Mutating an antibody Fv against a ParE-like toxin

The target, the ParE-like toxin of an Anaeroplasma type II ParDE toxin-antitoxin system: MIYSYELTDLVIKDIDDTLNYISNKLCNKKAAIDLMNNIEACINNICAFPLSYSNCNYYLIKDDSIRHAVIKNYILVFKIYDNKIIFLRFKYSKQNKIL

The starting Fv, numbered sequentially along each chain: VH: QVQLVQSGAEVKKPGSSVKVSCKASGGESNRPFFGWVRQAPGQGLEWVGSVYLLIGYANYARKFQGRVTITADKSSNIAYMELTSLRFEDTAVYYCARLRYYRVSYYGDPDPDKVQVWGQGTTVTVSS VL: QSALTQPPSASGSPGQSVTISCTGTYNEGVNINRVSWYQQHAGKVPKLMIFEVSNRPSGVPDRFSGSKSGNTASLTVSGLQAEDEADYYCSSQKVLSFVGVFGGGTKLTVL

This is the structural model for those sequences.
């Protein structure tokens, strides 16, 4: 079964800010495009197999519906809500810390 | 309240080029994408491509690859679509649209700004 | 030829329900789980009626509903009214780049 999805304002801003930074501040448009494509692929896989991703304590609370995926040096935090996947945040990962 | 206003109708000869503009006006907009869709007379809708304003990244439908260039000016909020080597089959109405991510809050509340906005269309006629 | 297949026409009488199908295969740029539906009256611009299979934008009457089963998405118009006579298109688009495809369209006639 494949879930439908929705994006929050925060995840949209996180993704836009990250891609803009890589493309325009770091002057690496190709890396920004590659990351965009990796995020697209990850979203598709999450919608197909959301339970294959680990629980996430991003909010430092106990919500078993919140999970994450790793994309290069970033994490994509999502929630299983009703019959949908809600994408919450996209943040640079320092391996052991979550904002 | 956001409106998309497109440039006027064009009559072109085969082999020439056309450039259609689309300006967002009438309200605040922070959506980063413009899309271009065309419709030939009596035919269905067809994607031409899109542009991501923040990084200037354009994506084209395979049918148009090599003949179309989609650009945008983030500062003026204008998108452009240029189609070269025009053919009779390129006769169509060309629409721009402000593309949107569909959004909810963390708690599932809907985003009130979910309506897509389309331009009025620009008729391009290719004739000899 | 489109990767999304719709019947060329559909019809119903006022007050009835009509269902329009959109059949596709998962491939590059096409995902039946991300189908949108557009309404287009003659001479008018398209209007988004359904997004993400079943979600209705603000201002669209609740008599328009969307669903999917297998490789087929469906638009159902219940309580059919004369103003529902229009062309209806399904579309599938990538999440971030928005490149996608339209179905061939279905002309809905209200008898």
């Amino acid at each position: 079964m494949i879930y439908s999805y929705e994006l929050t304002d925060l995840v949209i801003k996180d993704i836009d800010d990250t891609l803009n930074y890589i493309s325009n501040k770091l002057c690496n448009k190709k890396a920004a495009i590659d990351l965009m494509n990796n995020i697209e692929a990850c979203i598709n896989n999450i919608c197909a197999f959301p339970l294959s991703y680990s629980n996430c304590n991003y909010y430092l609370i106990k919500d078993d519906s919140i999970r994450h995926a790793v994309i290069k040096n970033y994490i994509l935090v999502f929630k299983i809500y009703d019959n949908k996947i809600i994408f919450l945040r996209f943040k640079y990962s320092k391996q052991n810390k979550i904002l | 309240q956001v409106q998309l206003v497109q440039s006027g109708a064009e009559v072109k000869k085969p082999g020439s080029s056309v450039k259609v503009s689309c300006k967002a006006s009438g309200g605040e907009s922070n959506r980063p994408f413009f899309g271009w869709v065309r419709q030939a007379p009596g035919q269905g809708l067809e994607w031409v491509g899109s542009v991501y304003l923040l990084i200037g990244y354009a994506n084209y439908a395979r049918k148009f690859q090599g003949r179309v260039t989609i650009t945008a000016d983030k500062s003026s909020n204008i998108a452009y679509m240029e189609l070269t080597s025009l053919r009779f089959e390129d006769t169509a109405v060309y629409y721009c649209a402000r593309l949107r991510y569909y959004r909810v809050s963390y708690y599932g509340d809907p985003d009130p700004d979910k309506v897509q906005v389309w331009g009025q269309g620009t008729t391009v006629t290719v004739s000899s | 030829q489109s990767a999304l297949t719709q019947p060329p026409s559909a019809s119903g009488s006022p007050g009835q329900s009509v269902t329009i199908s959109c059949t596709g295969t998962y491939n590059e740029g096409v995902n039946i789980n991300r189908v949108s539906w557009y309404q287009q009256h003659a001479g008018k611009v398209p209007k988004l009626m359904i997004f993400e299979v079943s979600n209705r934008p603000s201002g669209v009457p609740d008599r328009f509903s969307g669903s999917k089963s297998g490789n087929t998405a469906s638009l159902t118009v219940s309580g059919l009214q004369a103003e529902d006579e229009a062309d209806y298109y399904c579309s599938s688009q990538k999440v971030l780049s928005f490149v996608g495809v339209f179905g061939g369209g279905t002309k809905l006639t209200v008898l």

The site has a helical face, running through target Asp16, Met36, Glu40 and Asn44, beside a strand carrying Tyr5, Glu6 and Leu7. CDR-H2 and CDR-L3 lie mainly on the helices, while CDR-H3 follows the strand. Every structure and binding outcome here is computed, not measured.

1. Heavy-chain L54K with light-chain V95Y is computed to be unfavorable. Lys54 keeps the leucine's contacts with target Asp16 and Asn24. Tyr95 packs on target Tyr5, Glu40 and Ile43 as valine does, but neighboring light-chain hydrogen bonds rearrange, so the ring may be too bulky. The starting design remains the running best.

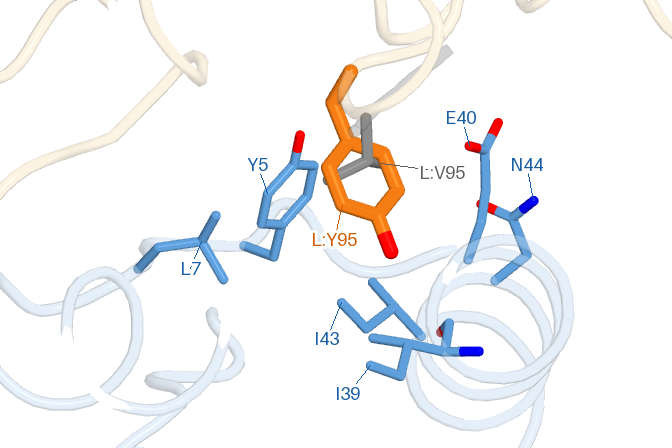
Light-chain V95Y near target Tyr5, Glu40 and Ile43, with the old side chain gray, the new one orange and target residues blue. Here and below, any dashes link polar atoms that lie close in one sampled model; some don't hold up in repeat predictions, and the text doesn't count them.

2. Heavy-chain P32N and V104T are computed to be neutral together and are not kept. Asn32 gives up a faint touch on target Asp16. Thr104 hydrogen-bonds to target Glu6 and reaches Thr8, but loses valine's backbone pairing with Leu7, possibly an even trade.

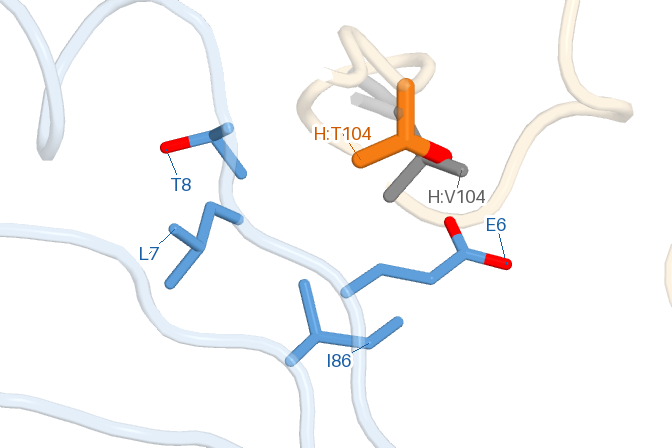
Heavy-chain V104T beside target Glu6, Leu7 and Thr8.

3. Combining heavy-chain Y57V and Y102W is computed to be unfavorable. Tyr57 covers target Ile33 and Met36, whereas the shorter valine meets Lys29 and Ile33 and misses the methionine. Trp102 loses the backbone bond to target Leu7 and only grazes Tyr5. Either loss could matter.

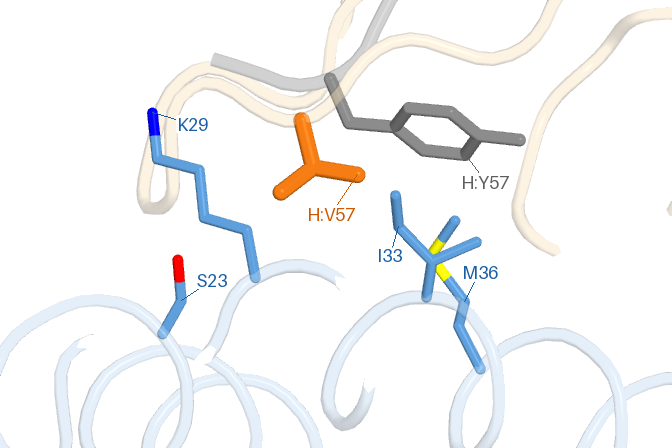
Heavy-chain Y57V with target Lys29, Ile33 and Met36.

4. The variant with heavy-chain Y57M and light-chain E52Y is computed to be unfavorable. Met57 still reaches target Ile33 and Met36, though a flexible chain may cover them less well than a ring. Tyr52 packs on target Tyr5 without the glutamate's hydrogen bond, another possible cost.

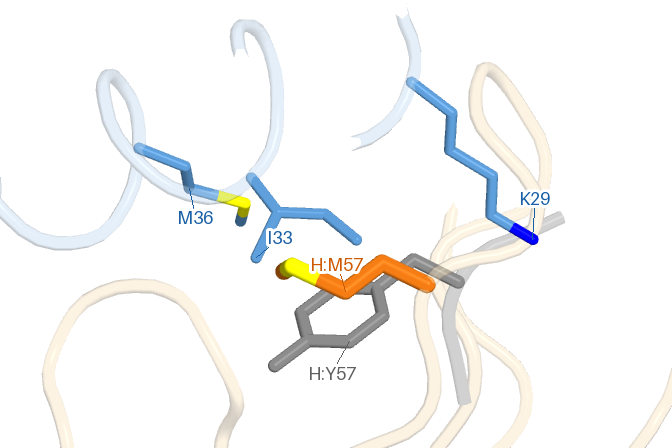
Heavy-chain Y57M facing target Lys29, Ile33 and Met36.

5. Heavy-chain Y102L plus Y106F makes little computed difference and is set aside. Leu102 loses the backbone bond to target Leu7, and Phe106 no longer rests on target Leu88. Both contacts therefore seem dispensable, which shifts suspicion in variant 3 toward Y57V.

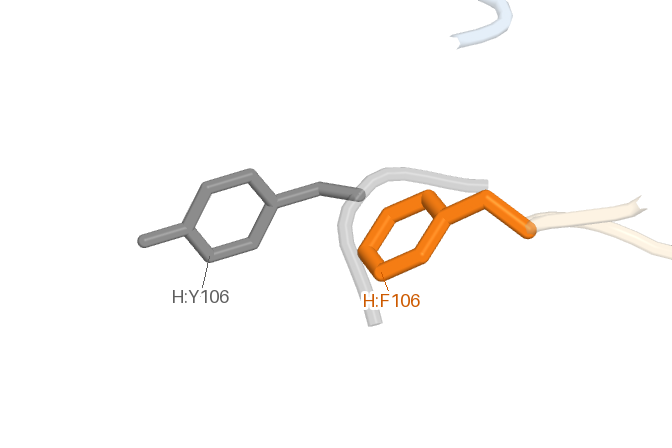
Heavy-chain Y106F, with the old binder overlaid on the new pose and no target residue near enough to draw.

6. Heavy-chain V104S with light-chain N33L is computed to be favorable and becomes the running best. Like threonine, Ser104 hydrogen-bonds to target Glu6 and reaches Thr8, but it also preserves the backbone pairing with Leu7, perhaps because it is unbranched. Leu33 extends the asparagine's packing from target Ile2 to Tyr3, and heavy-chain Tyr107 settles on target Thr8 and Leu88. Either mutation could supply the gain.

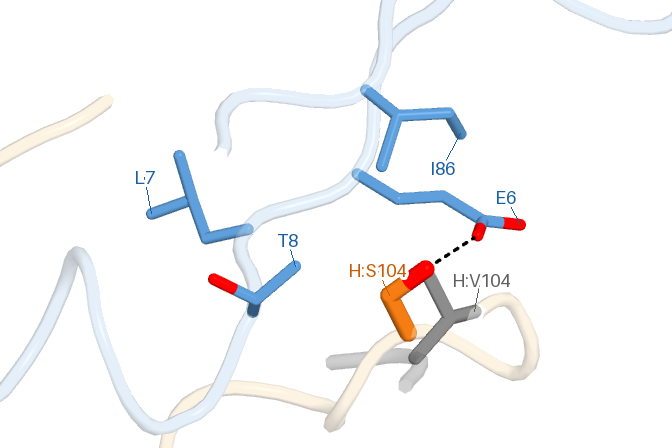
Heavy-chain V104S alongside target Glu6, Leu7 and Thr8.

7. For light-chain G29V and N55R, the computed effect is negligible, and neither is kept. Position 29 stays clear of the target. Asn55 has no steady partner in the running best, and arginine only brushes target Glu6 despite its complementary charge.

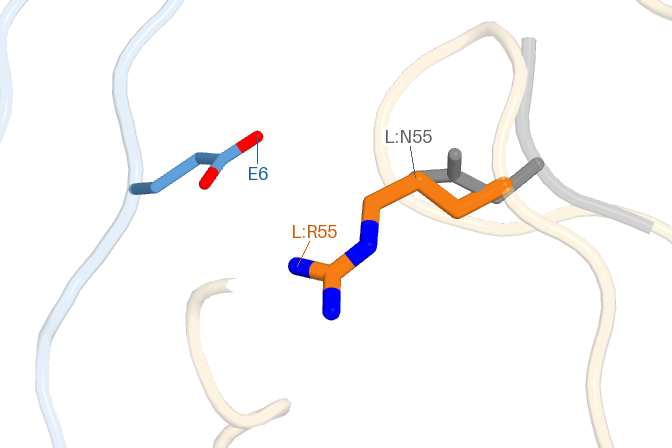
Light-chain N55R near target Glu6.

8. Heavy-chain S105N and Y107L with light-chain S97N are computed to be neutral, leaving the running best unchanged. Asn105 loses a backbone bond to target Glu6, Leu107 keeps Thr8 but releases Leu88, and Asn97 drops faint contacts with target Met36 and Glu40. A restored hydrogen bond from light-chain Arg34 to target Asn44 may compensate.

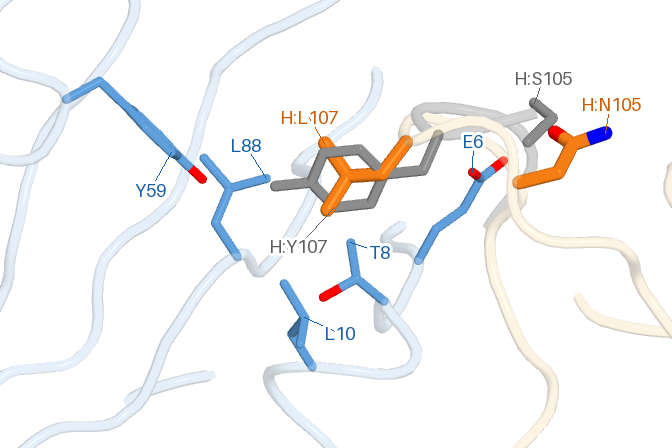
Heavy-chain Y107L and S105N with target Glu6, Thr8 and Leu88.

9. Light-chain V30E and V95P are computed to be favorable, and both carry forward. Glu30, like valine, hardly reaches target Asn44. Pro95 keeps the packing on target Tyr5, Glu40 and Ile43, though without the backbone bond to Glu40. Light-chain Ser97 gains such a bond, and light-chain Asn31 gains one to target Asn44. Proline may hold CDR-L3 in a suitable shape, but its effect is not isolated.

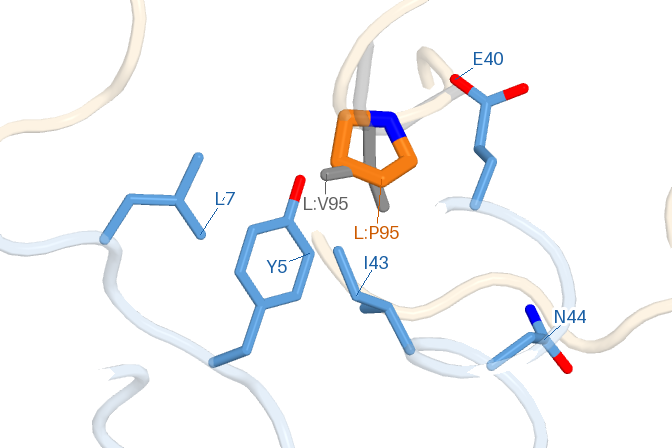
Light-chain V95P among target Tyr5, Glu40 and Ile43.

10. Heavy-chain Y102G and Y106D with light-chain N55R come out computationally neutral and are not adopted. Gly102, like the tyrosine, only skims the target, while Asp106 abandons the ring's packing on target Lys79, Ile86 and Leu88. Arg55 now forms a salt bridge with target Glu6, and heavy-chain Arg103 takes over strand bonds from Ser104. These gains plausibly offset the losses.

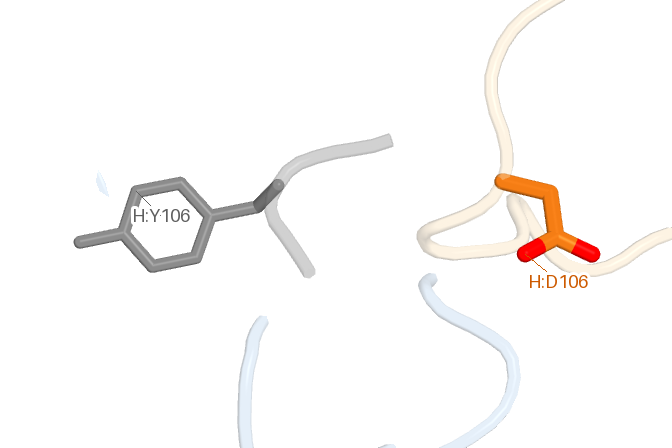
Heavy-chain Y106D, with the old binder superimposed on the new pose and no target residue within drawing range.

11. Light-chain L33I with P95D is computed to be strongly unfavorable. Leu33 by now packs on target Tyr5, Asn44 and Cys47; isoleucine keeps these but loses a backbone bond to Ser4. Asp95 hydrogen-bonds to target Tyr5 and leaves Glu40 and Ile43, while light-chain Asn31 loses its backbone bond to target Asn44. A carboxylate in a partly hydrophobic spot beside a glutamate is the likelier problem.

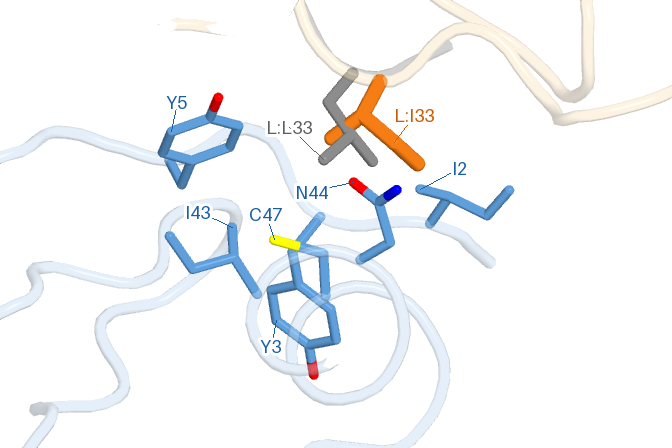
Light-chain L33I with target Ile2, Tyr5, Asn44 and Cys47.

12. Together, heavy-chain G56V and Y101F and light-chain N31G are computed to be highly unfavorable. Val56 retains the backbone bond to target Lys29, and Phe101 retains packing on target Leu7 and Ile12. Gly31, however, loses the asparagine's packing on target Ile2 and its hydrogen bonds to Asn44. That is the clearest suspect, although valine could also strain a glycine position.

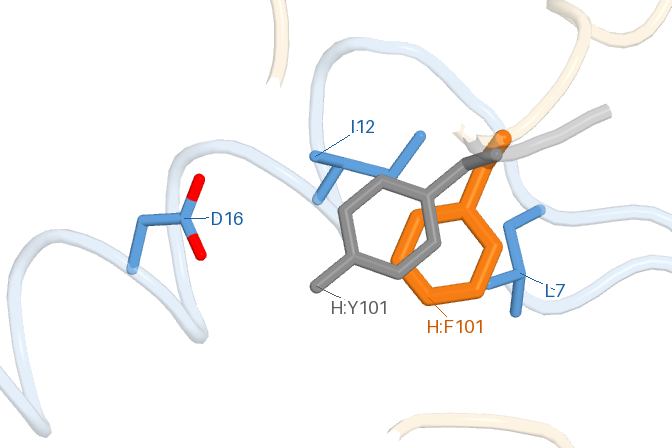
Heavy-chain Y101F next to target Leu7, Ile12 and Asp16.

13. Heavy-chain R103F and Y107G with light-chain R34N are computed to be favorable, giving a new running best. Phe103 trades a salt bridge with target Asp9 for glancing contacts, and Gly107 leaves target Thr8. Asn34 keeps the arginine's packing on target Tyr5 and adds a hydrogen bond to its backbone. A short amide may suit that strand better, but with heavy-chain Ser104 also losing its pairing with target Leu7, the contacts explain the gain only partly.

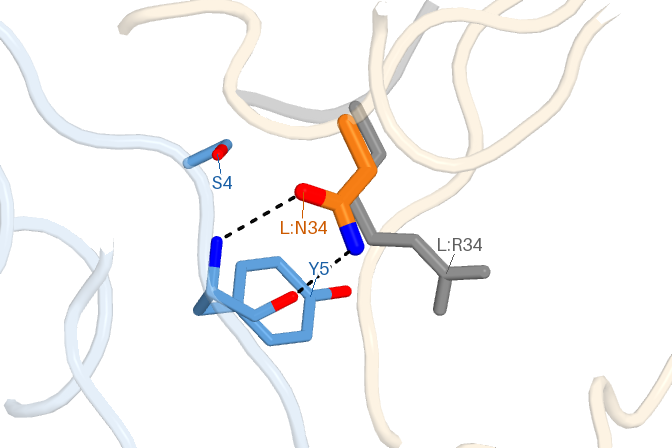
Light-chain R34N beside target Ser4 and Tyr5.

14. The pairing of heavy-chain S105P and light-chain K94T is computed to be unfavorable. Pro105 loses the backbone bond to target Glu6, though variant 8 tolerates that loss. Thr94 still packs on target Glu40 but lacks lysine's complementary charge. Light-chain Asn31 also loses its hydrogen bonds to target Asn44, which may contribute.

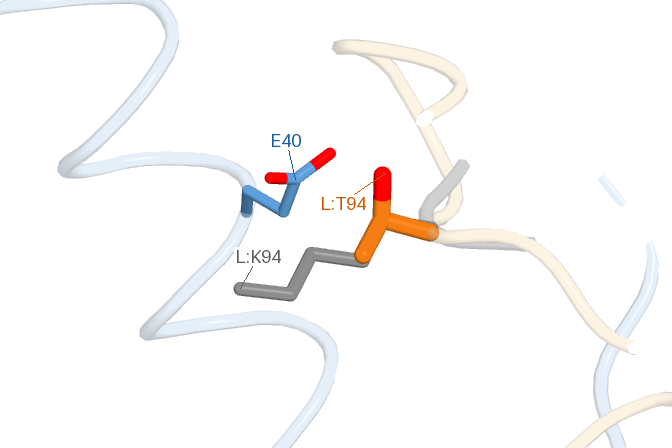
Light-chain K94T against target Glu40.

15. Heavy-chain G56D plus Y101R is computed to be neutral and is not kept. Asp56 preserves the backbone bond to target Lys29. Tyr101 has no steady contact in the running best, whereas arginine packs on target Ile12 and forms a salt bridge with Asp16. Heavy-chain Arg100 already pairs with that aspartate, so another positive charge may add little.

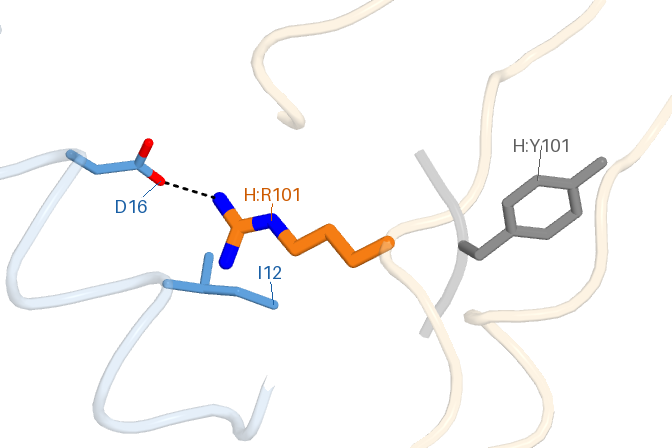
Heavy-chain Y101R with target Ile12 and Asp16.

The overall best is variant 13, computed to be far more favorable than the start, with a confidently predicted interface. It carries heavy-chain R103F, V104S and Y107G and light-chain V30E, N33L, R34N and V95P.

Its sequence: VH: QVQLVQSGAEVKKPGSSVKVSCKASGGESNRPFFGWVRQAPGQGLEWVGSVYLLIGYANYARKFQGRVTITADKSSNIAYMELTSLRFEDTAVYYCARLRYYFSSYGGDPDPDKVQVWGQGTTVTVSS VL: QSALTQPPSASGSPGQSVTISCTGTYNEGENILNVSWYQQHAGKVPKLMIFEVSNRPSGVPDRFSGSKSGNTASLTVSGLQAEDEADYYCSSQKPLSFVGVFGGGTKLTVL

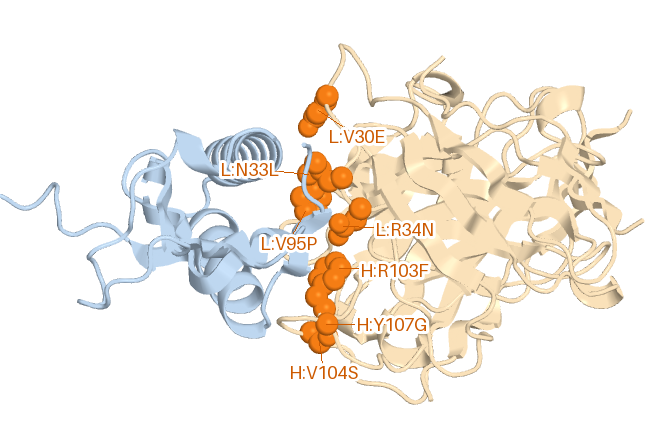
The final complex, with the target pale blue, the binder pale orange and side chains that differ from the start as orange spheres.

The predictions favor a close light-chain fit around target Tyr5, Glu40, Ile43 and Asn44, although combined mutations leave individual roles uncertain. That means compact, nonpolar proline at light-chain 95, leucine at 33 and 96, and asparagines at 31 and 34 bonding to target Asn44 and the Tyr5 backbone. Light-chain Lys94 suits target Glu40.

On the heavy chain, the predictions favor keeping aromatic Tyr57 over target Ile33 and Met36. The final model also places heavy-chain Ile55 on target Leu19, with heavy-chain Tyr52 and Arg100 meeting target Asp16. Much of CDR-H3 tolerates change, and added salt bridges bring no evident computed gain. The mutations to be wary of put an acid or bulky aromatic at light-chain 95, remove the ring at heavy-chain 57, or break the bonds between light-chain Asn31 and target Asn44.